# A minibinder against a MaoC-like protein

A tyrosine on a helix marks one side of the binding site on this target, a MaoC-like domain-containing protein from Burkholderiales. All structures and binding outcomes described here are computed, not measured.

Target sequence: MAEKNLLHPGSIMRIRRGPVSTTQLVKYAGASGDFNRIHFDQPFALGAGLKGVIAHGMLTMGFAASCLSEAVGPQVFLKQISARFLSPVWVGDIVDVTATVTEMTATGEALVELEARVGDTSVLRGKATAVLVAASVSAEPQEA

Starting binder, 63 residues: NLLEIKVTFPFPLSSKEKKKALKGFYLNLLSRQKKLKVTFIDKDGNKETFIFTKEEFEKFVNQ

Folding the sequences together gives this model.
Amino acid sequence: MAEKNLLHPGSIMRIRRGPVSTTQLVKYAGASGDFNRIHFDQPFALGAGLKGVIAHGMLTMGFAASCLSEAVGPQVFLKQISARFLSPVWVGDIVDVTATVTEMTATGEALVELEARVGDTSVLRGKATAVLVAASVSAEPQEA
Amino acid sequence: NLLEIKVTFPFPLSSKEKKKALKGFYLNLLSRQKKLKVTFIDKDGNKETFIFTKEEFEKFVNQ
């Protein structure tokens, strides 16, 4: 009922991703072209002092960005997203994303704060600007 | 439509690494956009901006 109109100040949207798998990271490496060995080569990652292979930072940003579309639906569009990567995400981790709407602008844009956590550890913080468009395919509105 | 992306990394990225990250952004941030404008920011505030279009992504995927 109210699910399509979650873009209000104070609204909190959450999704969960994972556990992050080695298959997921191999697929992401192939799609992105980012073949740094710490993302798929466990002996290499262990030899570099890591606890195991780690997720690409951009994969975690993708989890964070998808929170709005998962919670609100296809009418939400991002205009801007920013992110700061704070801590590694390891294979096996479960990533909880929280998106909090802090403000609606006069032009109908939602200002959203994003955080991704693994347990009590913040792994990403970011911000997004989103719009809710009632008919995303309506041919509106630019007068020109 | 344009999606603007800003990312801050704690270490420098080469131009090749940035371009690879652009493809990852497109794949992960929903391909409903026609363009991505991505600004990479280092710890000193230096910026480099790239435009990545849907046509460039489709060309890459269909090699």
């Amino acid at each position: 009922m109210a699910e399509k109109n979650l873009l209000h100040p104070g609204s909190i949207m959450r999704i969960r991703r994972g556990p992050v798998s080695t298959t997921q990271l191999v697929k992401y490496a192939g799609a992105s072209g980012d073949f740094n060995r710490i993302h798929f080569d466990q002996p290499f990652a262990l030899g570099a002092g890591l606890k195991g292979v780690i997720a690409h930072g951009m994969l975690t940003m993708g989890f964070a960005a998808s929170c709005l579309s998962e919670a609100v639906g296809p009418q939400v569009f991002l205009k801007q997203i920013s992110a700061r990567f704070l801590s590694p995400v390891w294979v096996g981790d479960i990533v909880d994303v929280t998106a909090t709407v802090t403000e609606m602008t006069a032009t109908g844009e939602a200002l959203v704060e994003l955080e991704a956590r693994v347990g009590d550890t913040s792994v990403l913080r970011g911000k997004a600007t989103a719009v809710l468009v009632a008919a995303s395919v309506s041919a509106e509105p630019q007068e020109a | 439509n344009l999606l603007e992306i800003k990312v801050t990394f704690p270490f420098p990225l080469s131009s090749k690494e940035k371009k690879k990250a652009l493809k990852g952004f497109y794949l992960n941030l929903l391909s409903r956009q026609k363009k991505l404008k991505v600004t990479f920011i280092d710890k000193d505030g230096n910026k480099e901006t790239f435009i990545f279009t849907k046509e460039e992504f489709e060309k890459f995927v269909n090699q």

The binder's first strand pairs with the target's strand from Lys79 to Ala83, while its first helix lies against the target's Tyr28, Met58 and Met61. Each mutant is compared with the baseline, the best design so far.

## The paired strand and the helix beside it

T8I+F25R leaves computed binding about level, and the baseline stays. On the binder's strand, Ile8 keeps threonine's contacts with the target's Ala83 and Arg84 and adds a backbone hydrogen bond to Phe85. On its helix, Arg25 gives up phenylalanine's packing against the target's Met58 and Met61. A gain may be offsetting a loss.

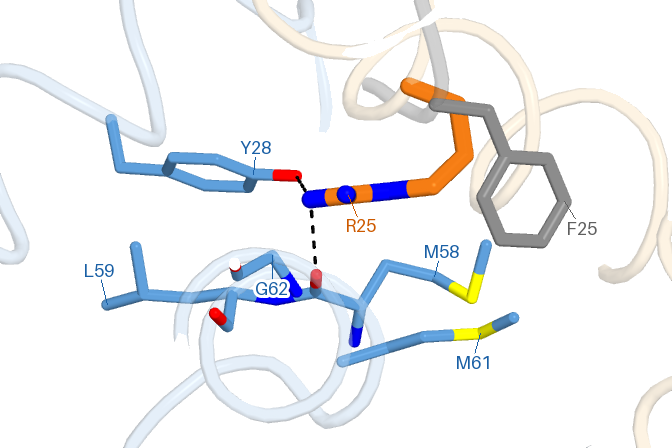
F25R near the target's Met58 and Met61, with the old side chain gray, the new one orange and target residues blue. Throughout, dashed lines are the polar contacts of just the one model drawn; the text follows the consensus of the predictions, so the two can differ.

With N1S+L27M, computed binding goes up, and both edits are carried forward. Binder position 1 makes no steady target contact either way, and Met27 only grazes the target's Ala31, where leucine rested against it. The contacts do not explain the gain.

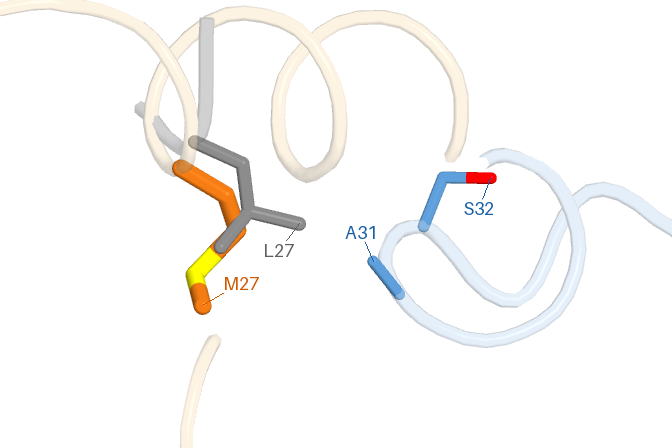
L27M beside the target's Ala31 and Ser32.

T8Y+K23R+N28I raises computed binding and becomes the baseline. The binder's Tyr8 adds packing on the target's Ala83, though a backbone bond to Phe85, seen in the baseline, disappears. Arg23 keeps lysine's contact with the target's Ser32 and adds a hydrogen bond to the Ala31 backbone. Where asparagine brushed the target's Tyr28, the binder's Ile28 packs against Tyr28, Leu59 and Gly62, a largely nonpolar patch. Any of these edits could contribute.

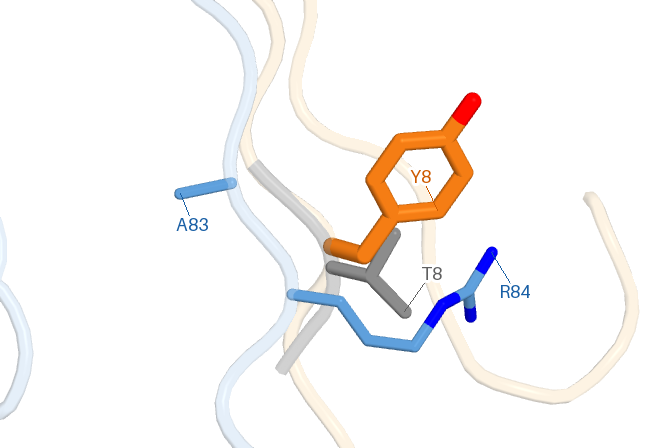
T8Y beside the target's Ala83 and Arg84.

## The near end of the binder's helix

S15D sends computed binding down and is dropped. Neither serine nor aspartate at this helix position touches the target steadily. The binder's Lys20 loses its hydrogen bond to the target's Gly33 and other contacts shift, so the effect is probably indirect.

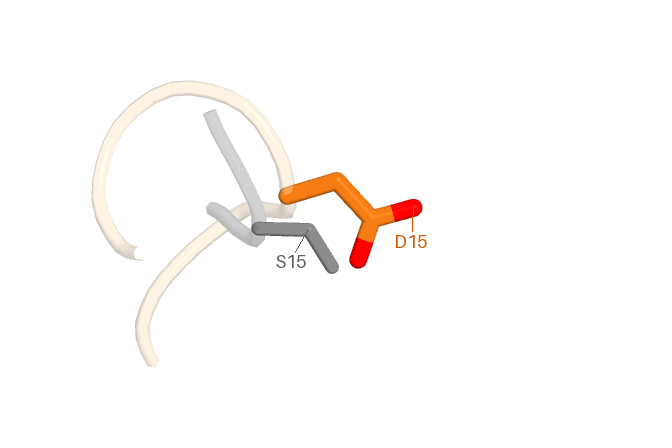
S15D, with no target residue close enough to be drawn.

Under R23Q, computed binding goes down sharply, so arginine stays. The binder's Gln23 still rests on the target's Ser32 but loses the hydrogen bond to the Ala31 backbone, and binder residues 25 and 28 shed contacts too. Arginine's reach and charge may help seat the whole helix.

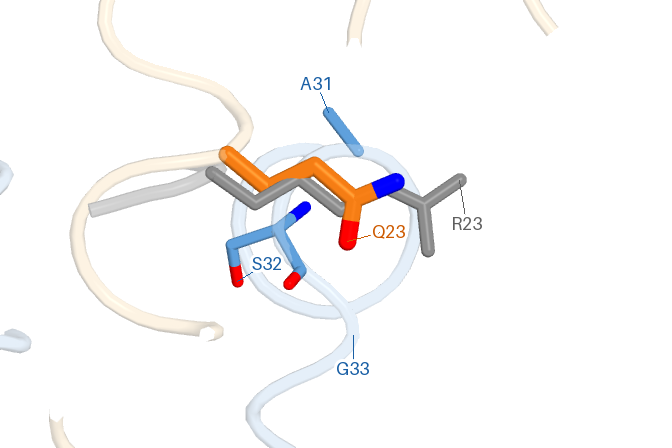
R23Q beside the target's Ala31, Ser32 and Gly33.

## Strand, helix and the following loop

L3F+G24D+Q33D drives computed binding far down and is discarded. In the baseline, the binder's Leu3 packs on the target's Leu78 and Lys79, Gly24 lies lightly against Tyr28 and Ser32, and Gln33 hydrogen-bonds to the Leu78 backbone. The mutant has no reliable placement on the target, so its contacts cannot be read.

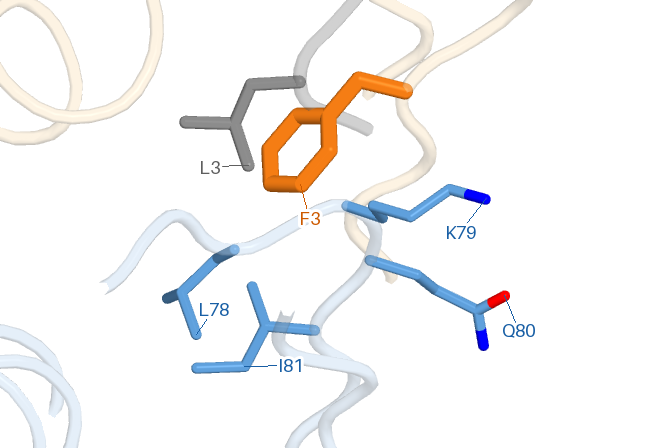
L3F near the target's strand from Leu78 to Ile81.

Computed binding goes down steeply with K6W+A21I+Q33K, which is also rejected. The binder's Lys6 had paired with the target's Ile81 and Ala83 and rested on Ser82, Ala21 had skimmed Tyr28 and Met58, and Gln33 had bonded to Leu78. Added bulk may be the trouble, but the predicted complex is too uncertain to tell.

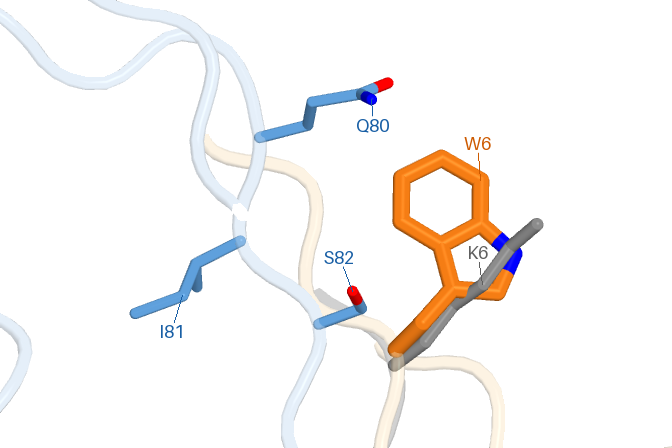
K6W near the target's Gln80, Ile81 and Ser82.

For L3F+G24F+F25Y, computed binding goes a long way down, and the baseline holds. Besides enlarging binder positions 3 and 24, this mutant adds a hydroxyl to Phe25, which packed among the target's Met58, Met61, Gly62 and Ala65. Crowding is plausible, though no trustworthy binding arrangement emerges to show it.

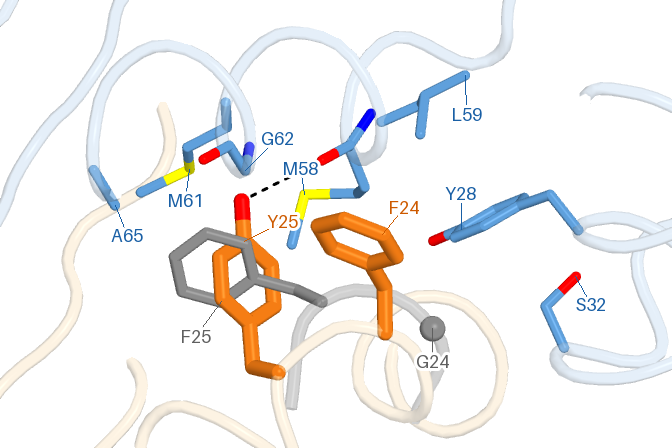
F25Y and G24F near the target's Tyr28, Ser32, Met58 and Met61.

## The helix face around the target's Tyr28 and Met58

L29F brings computed binding up and joins the baseline. At the far end of the binder's helix, leucine hardly reached the target's Ala65 and Leu78. Phenylalanine packs against Leu59 and Gly62, while the binder's Ile28 lets go of Leu59. The ring probably fills the space above the target's glycine, which has no side chain to fill it.

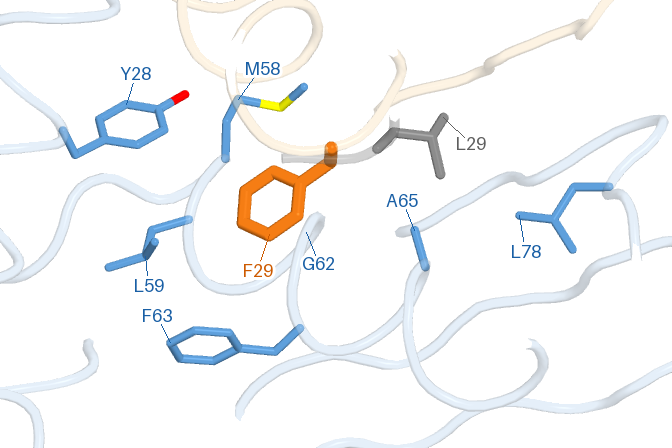
L29F among the target's Leu59, Gly62, Ala65 and Leu78.

After K20S, computed binding goes down, and lysine is retained. The binder's Lys20 lay along the target's Gly33 and Asp34, whereas serine makes a hydrogen bond to the Ser32 backbone. That bond apparently does not replace a long, positive side chain beside an acidic loop, at least in this baseline.

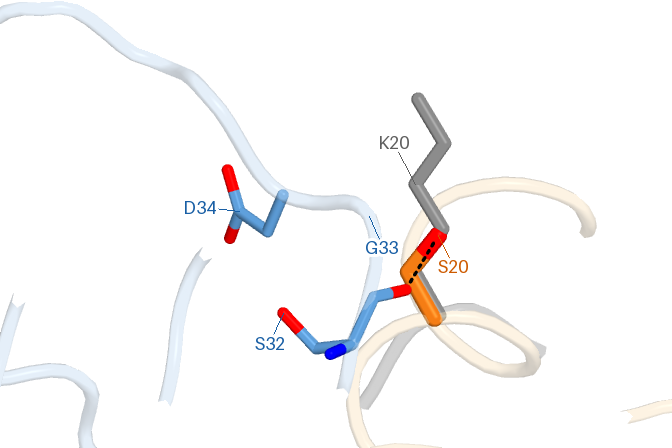
K20S beside the target's Ser32, Gly33 and Asp34.

G24V takes computed binding far down and is set aside. The binder's glycine only grazed the target's Tyr28, Ala31 and Ser32. Valine presses on Tyr28, Ser32 and Met58, and the binder's Lys20 gains a salt bridge to Asp34. However, binder residues 7, 8 and 21 lose contacts, suggesting that valine wedges the surfaces apart.

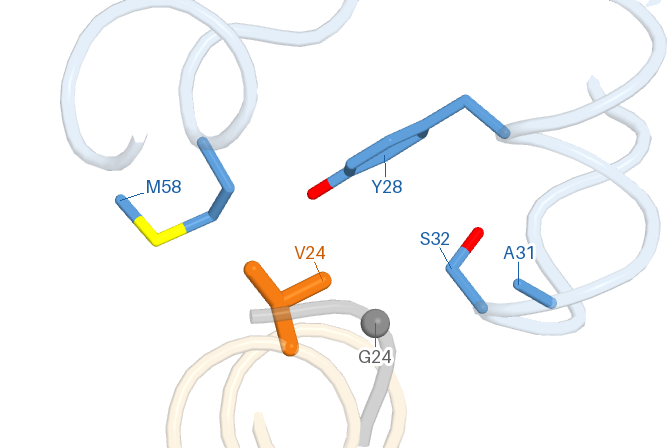
G24V among the target's Tyr28, Ala31, Ser32 and Met58.

With L2D+A21L+G24L, computed binding goes down heavily, so none of the edits is kept. Binder position 2 stays on the fringe, near the target's Lys79. Leu21 trades alanine's backbone bond to the target's Tyr28 for packing on Ile54 and Met58, and Leu24 also lodges against Met58 and Tyr28. The binder shifts, and its Val7 and Phe9 leave Met58, consistent with too much bulk under the helix.

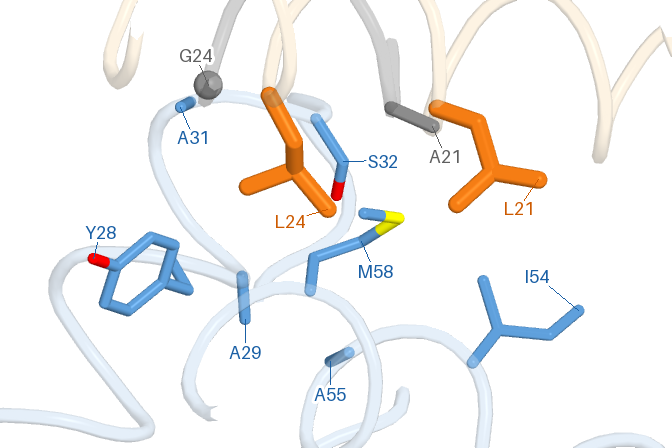
G24L and A21L near the target's Tyr28, Ile54 and Met58.

F25L moves computed binding up and enters the baseline. The binder's Phe25 touched the target's Met58, Met61, Gly62 and Ala65 and made a backbone bond to Tyr28, while leucine packs only on Met58. Other Tyr28 contacts fade, but the binder's Ile28, Phe29 and Arg32 gain packing on the target's Gly62, Ile81 and Pro74, respectively. The smaller side chain may let its neighbours settle better.

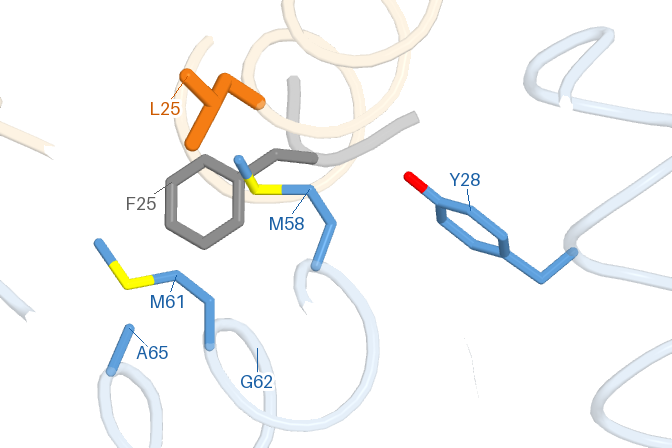
F25L among the target's Tyr28, Met58, Met61, Gly62 and Ala65.

## The strand and the rim of the site

V7L+K20S+Q33A barely moves computed binding and is not adopted. The binder's Leu7 keeps valine's contact with the target's Phe85 but swaps Met58 for Met61. Ser20 touches the target's Asp34 but not Gly33, and Ala33 loses glutamine's bond to Leu78. Since K20S alone was unfavorable earlier, something here may compensate, perhaps new packing of the binder's Pro10 on Phe85.

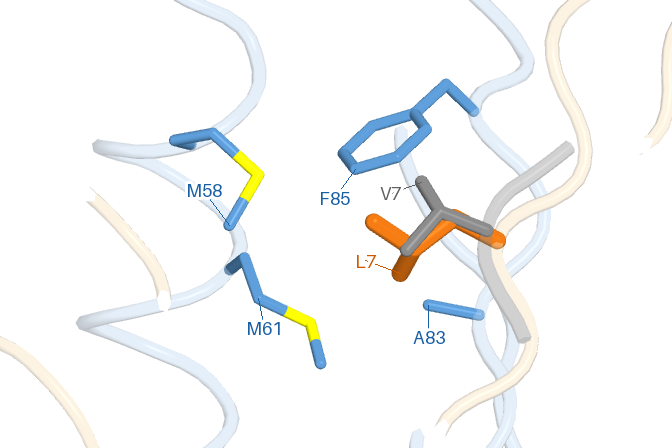
V7L near the target's Met58, Met61, Ala83 and Phe85.

Y8D pulls computed binding down, so tyrosine remains. The binder's Asp8 keeps the contacts with the target's Ala83 and Arg84, adding a salt bridge to Arg84 and a backbone bond to Phe85. The contacts alone do not explain the decline. An exposed salt bridge may be worth little, and aspartate suits a strand less well than tyrosine, threonine or isoleucine.

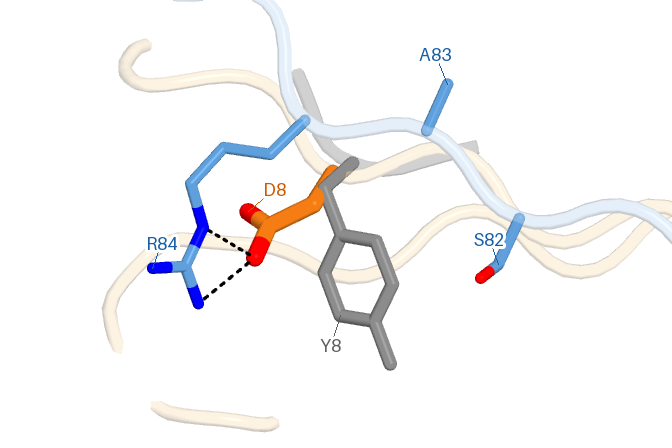
Y8D beside the target's Ser82, Ala83 and Arg84.

Computed binding goes down with G24E, and glycine stays. Where the binder's glycine just brushed the target's Tyr28, glutamate hydrogen-bonds to it and packs on Tyr28, Ser32 and Met58. It also brings negative charge near the target's Asp34. Repulsion may contribute, but uncharged replacements fared worse still, so limited room is the likelier common cause.

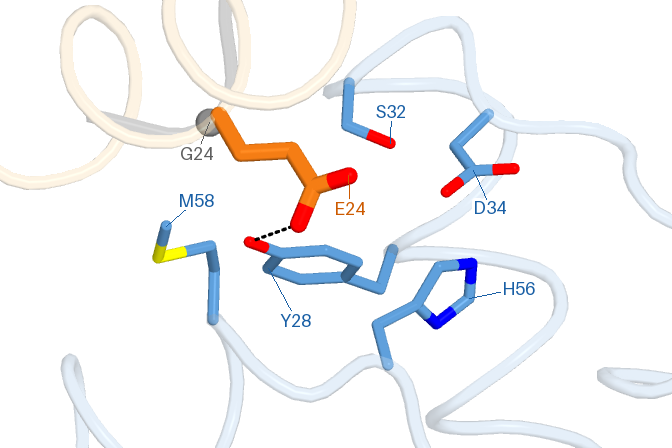
G24E among the target's Tyr28, Ser32, Asp34 and Met58.

L2F+L3N+F9L sends computed binding far down, leaving the baseline unchanged. Binder position 2 still only skims the target's Lys79. Asn3 touches the target's Phe77 in place of leucine's Leu78, Lys79 and Gln80, and Leu9 loses phenylalanine's hold on Met58 and Phe85. Weaker packing at both ends of the strand probably explains the drop, though the edits cannot be separated.

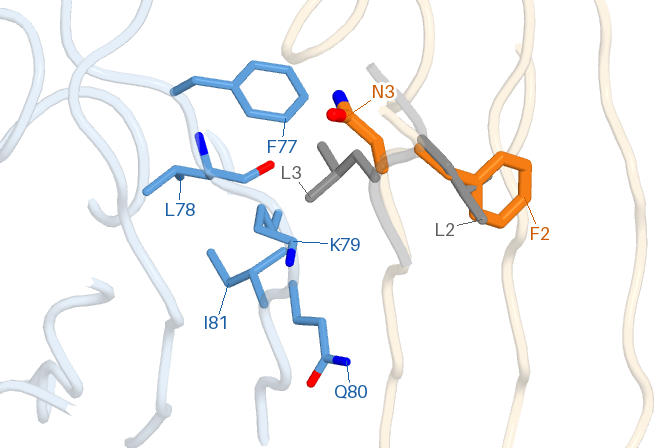
L3N and L2F near the target's strand from Phe77 to Ile81.

## The whole interface

The best design carries N1S+T8Y+K23R+F25L+L27M+N28I+L29F. Its computed binding is far above that of the start, and its interface is predicted with confidence.

Final binder: SLLEIKVYFPFPLSSKEKKKALRGLYMIFLSRQKKLKVTFIDKDGNKETFIFTKEEFEKFVNQ

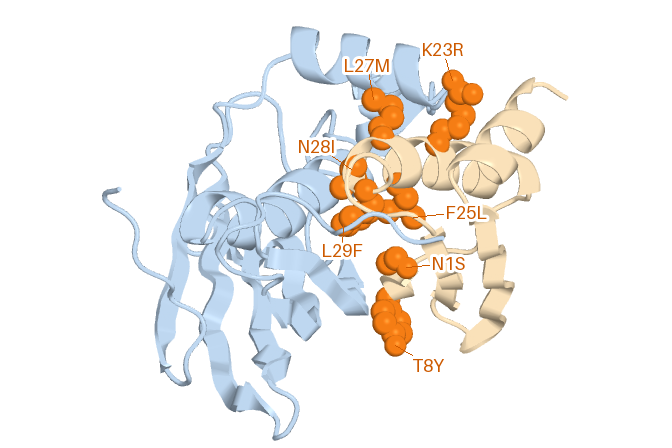
The final complex, with the target pale blue, the binder pale orange and the side chains that differ from the start as orange spheres.

The predictions favor a binder strand whose positions 4, 6 and 8 pair with the backbone of the target's Lys79, Ile81 and Ala83. Nonpolar side chains accompany that pairing: Leu3 against the target's Leu78, Ile5 against Ile81, and Val7 and Phe9 against Met58 and Phe85. At binder position 8, tyrosine is preferred to aspartate.

On the binder's helix, they favor a medium-sized leucine at 25, isoleucine at 28 and an aromatic ring at 29, together covering the target's Met58, Met61, Gly62 and Ala65. Long, positive side chains suit the rim by the target's Ser32 to Asp34, especially Arg23 and, less firmly, Lys20. At the other end, the binder's Arg32 and Gln33 hydrogen-bond to the target's backbone at Pro74, Val76 and Leu78.

The clearest thing to avoid is added bulk at binder position 24, opposite the target's Tyr28, since every mutant that replaces this glycine lowers computed binding. The predictions also disfavor aspartate at binder position 15, glutamine at 23, and giving up Leu3 and Phe9 together.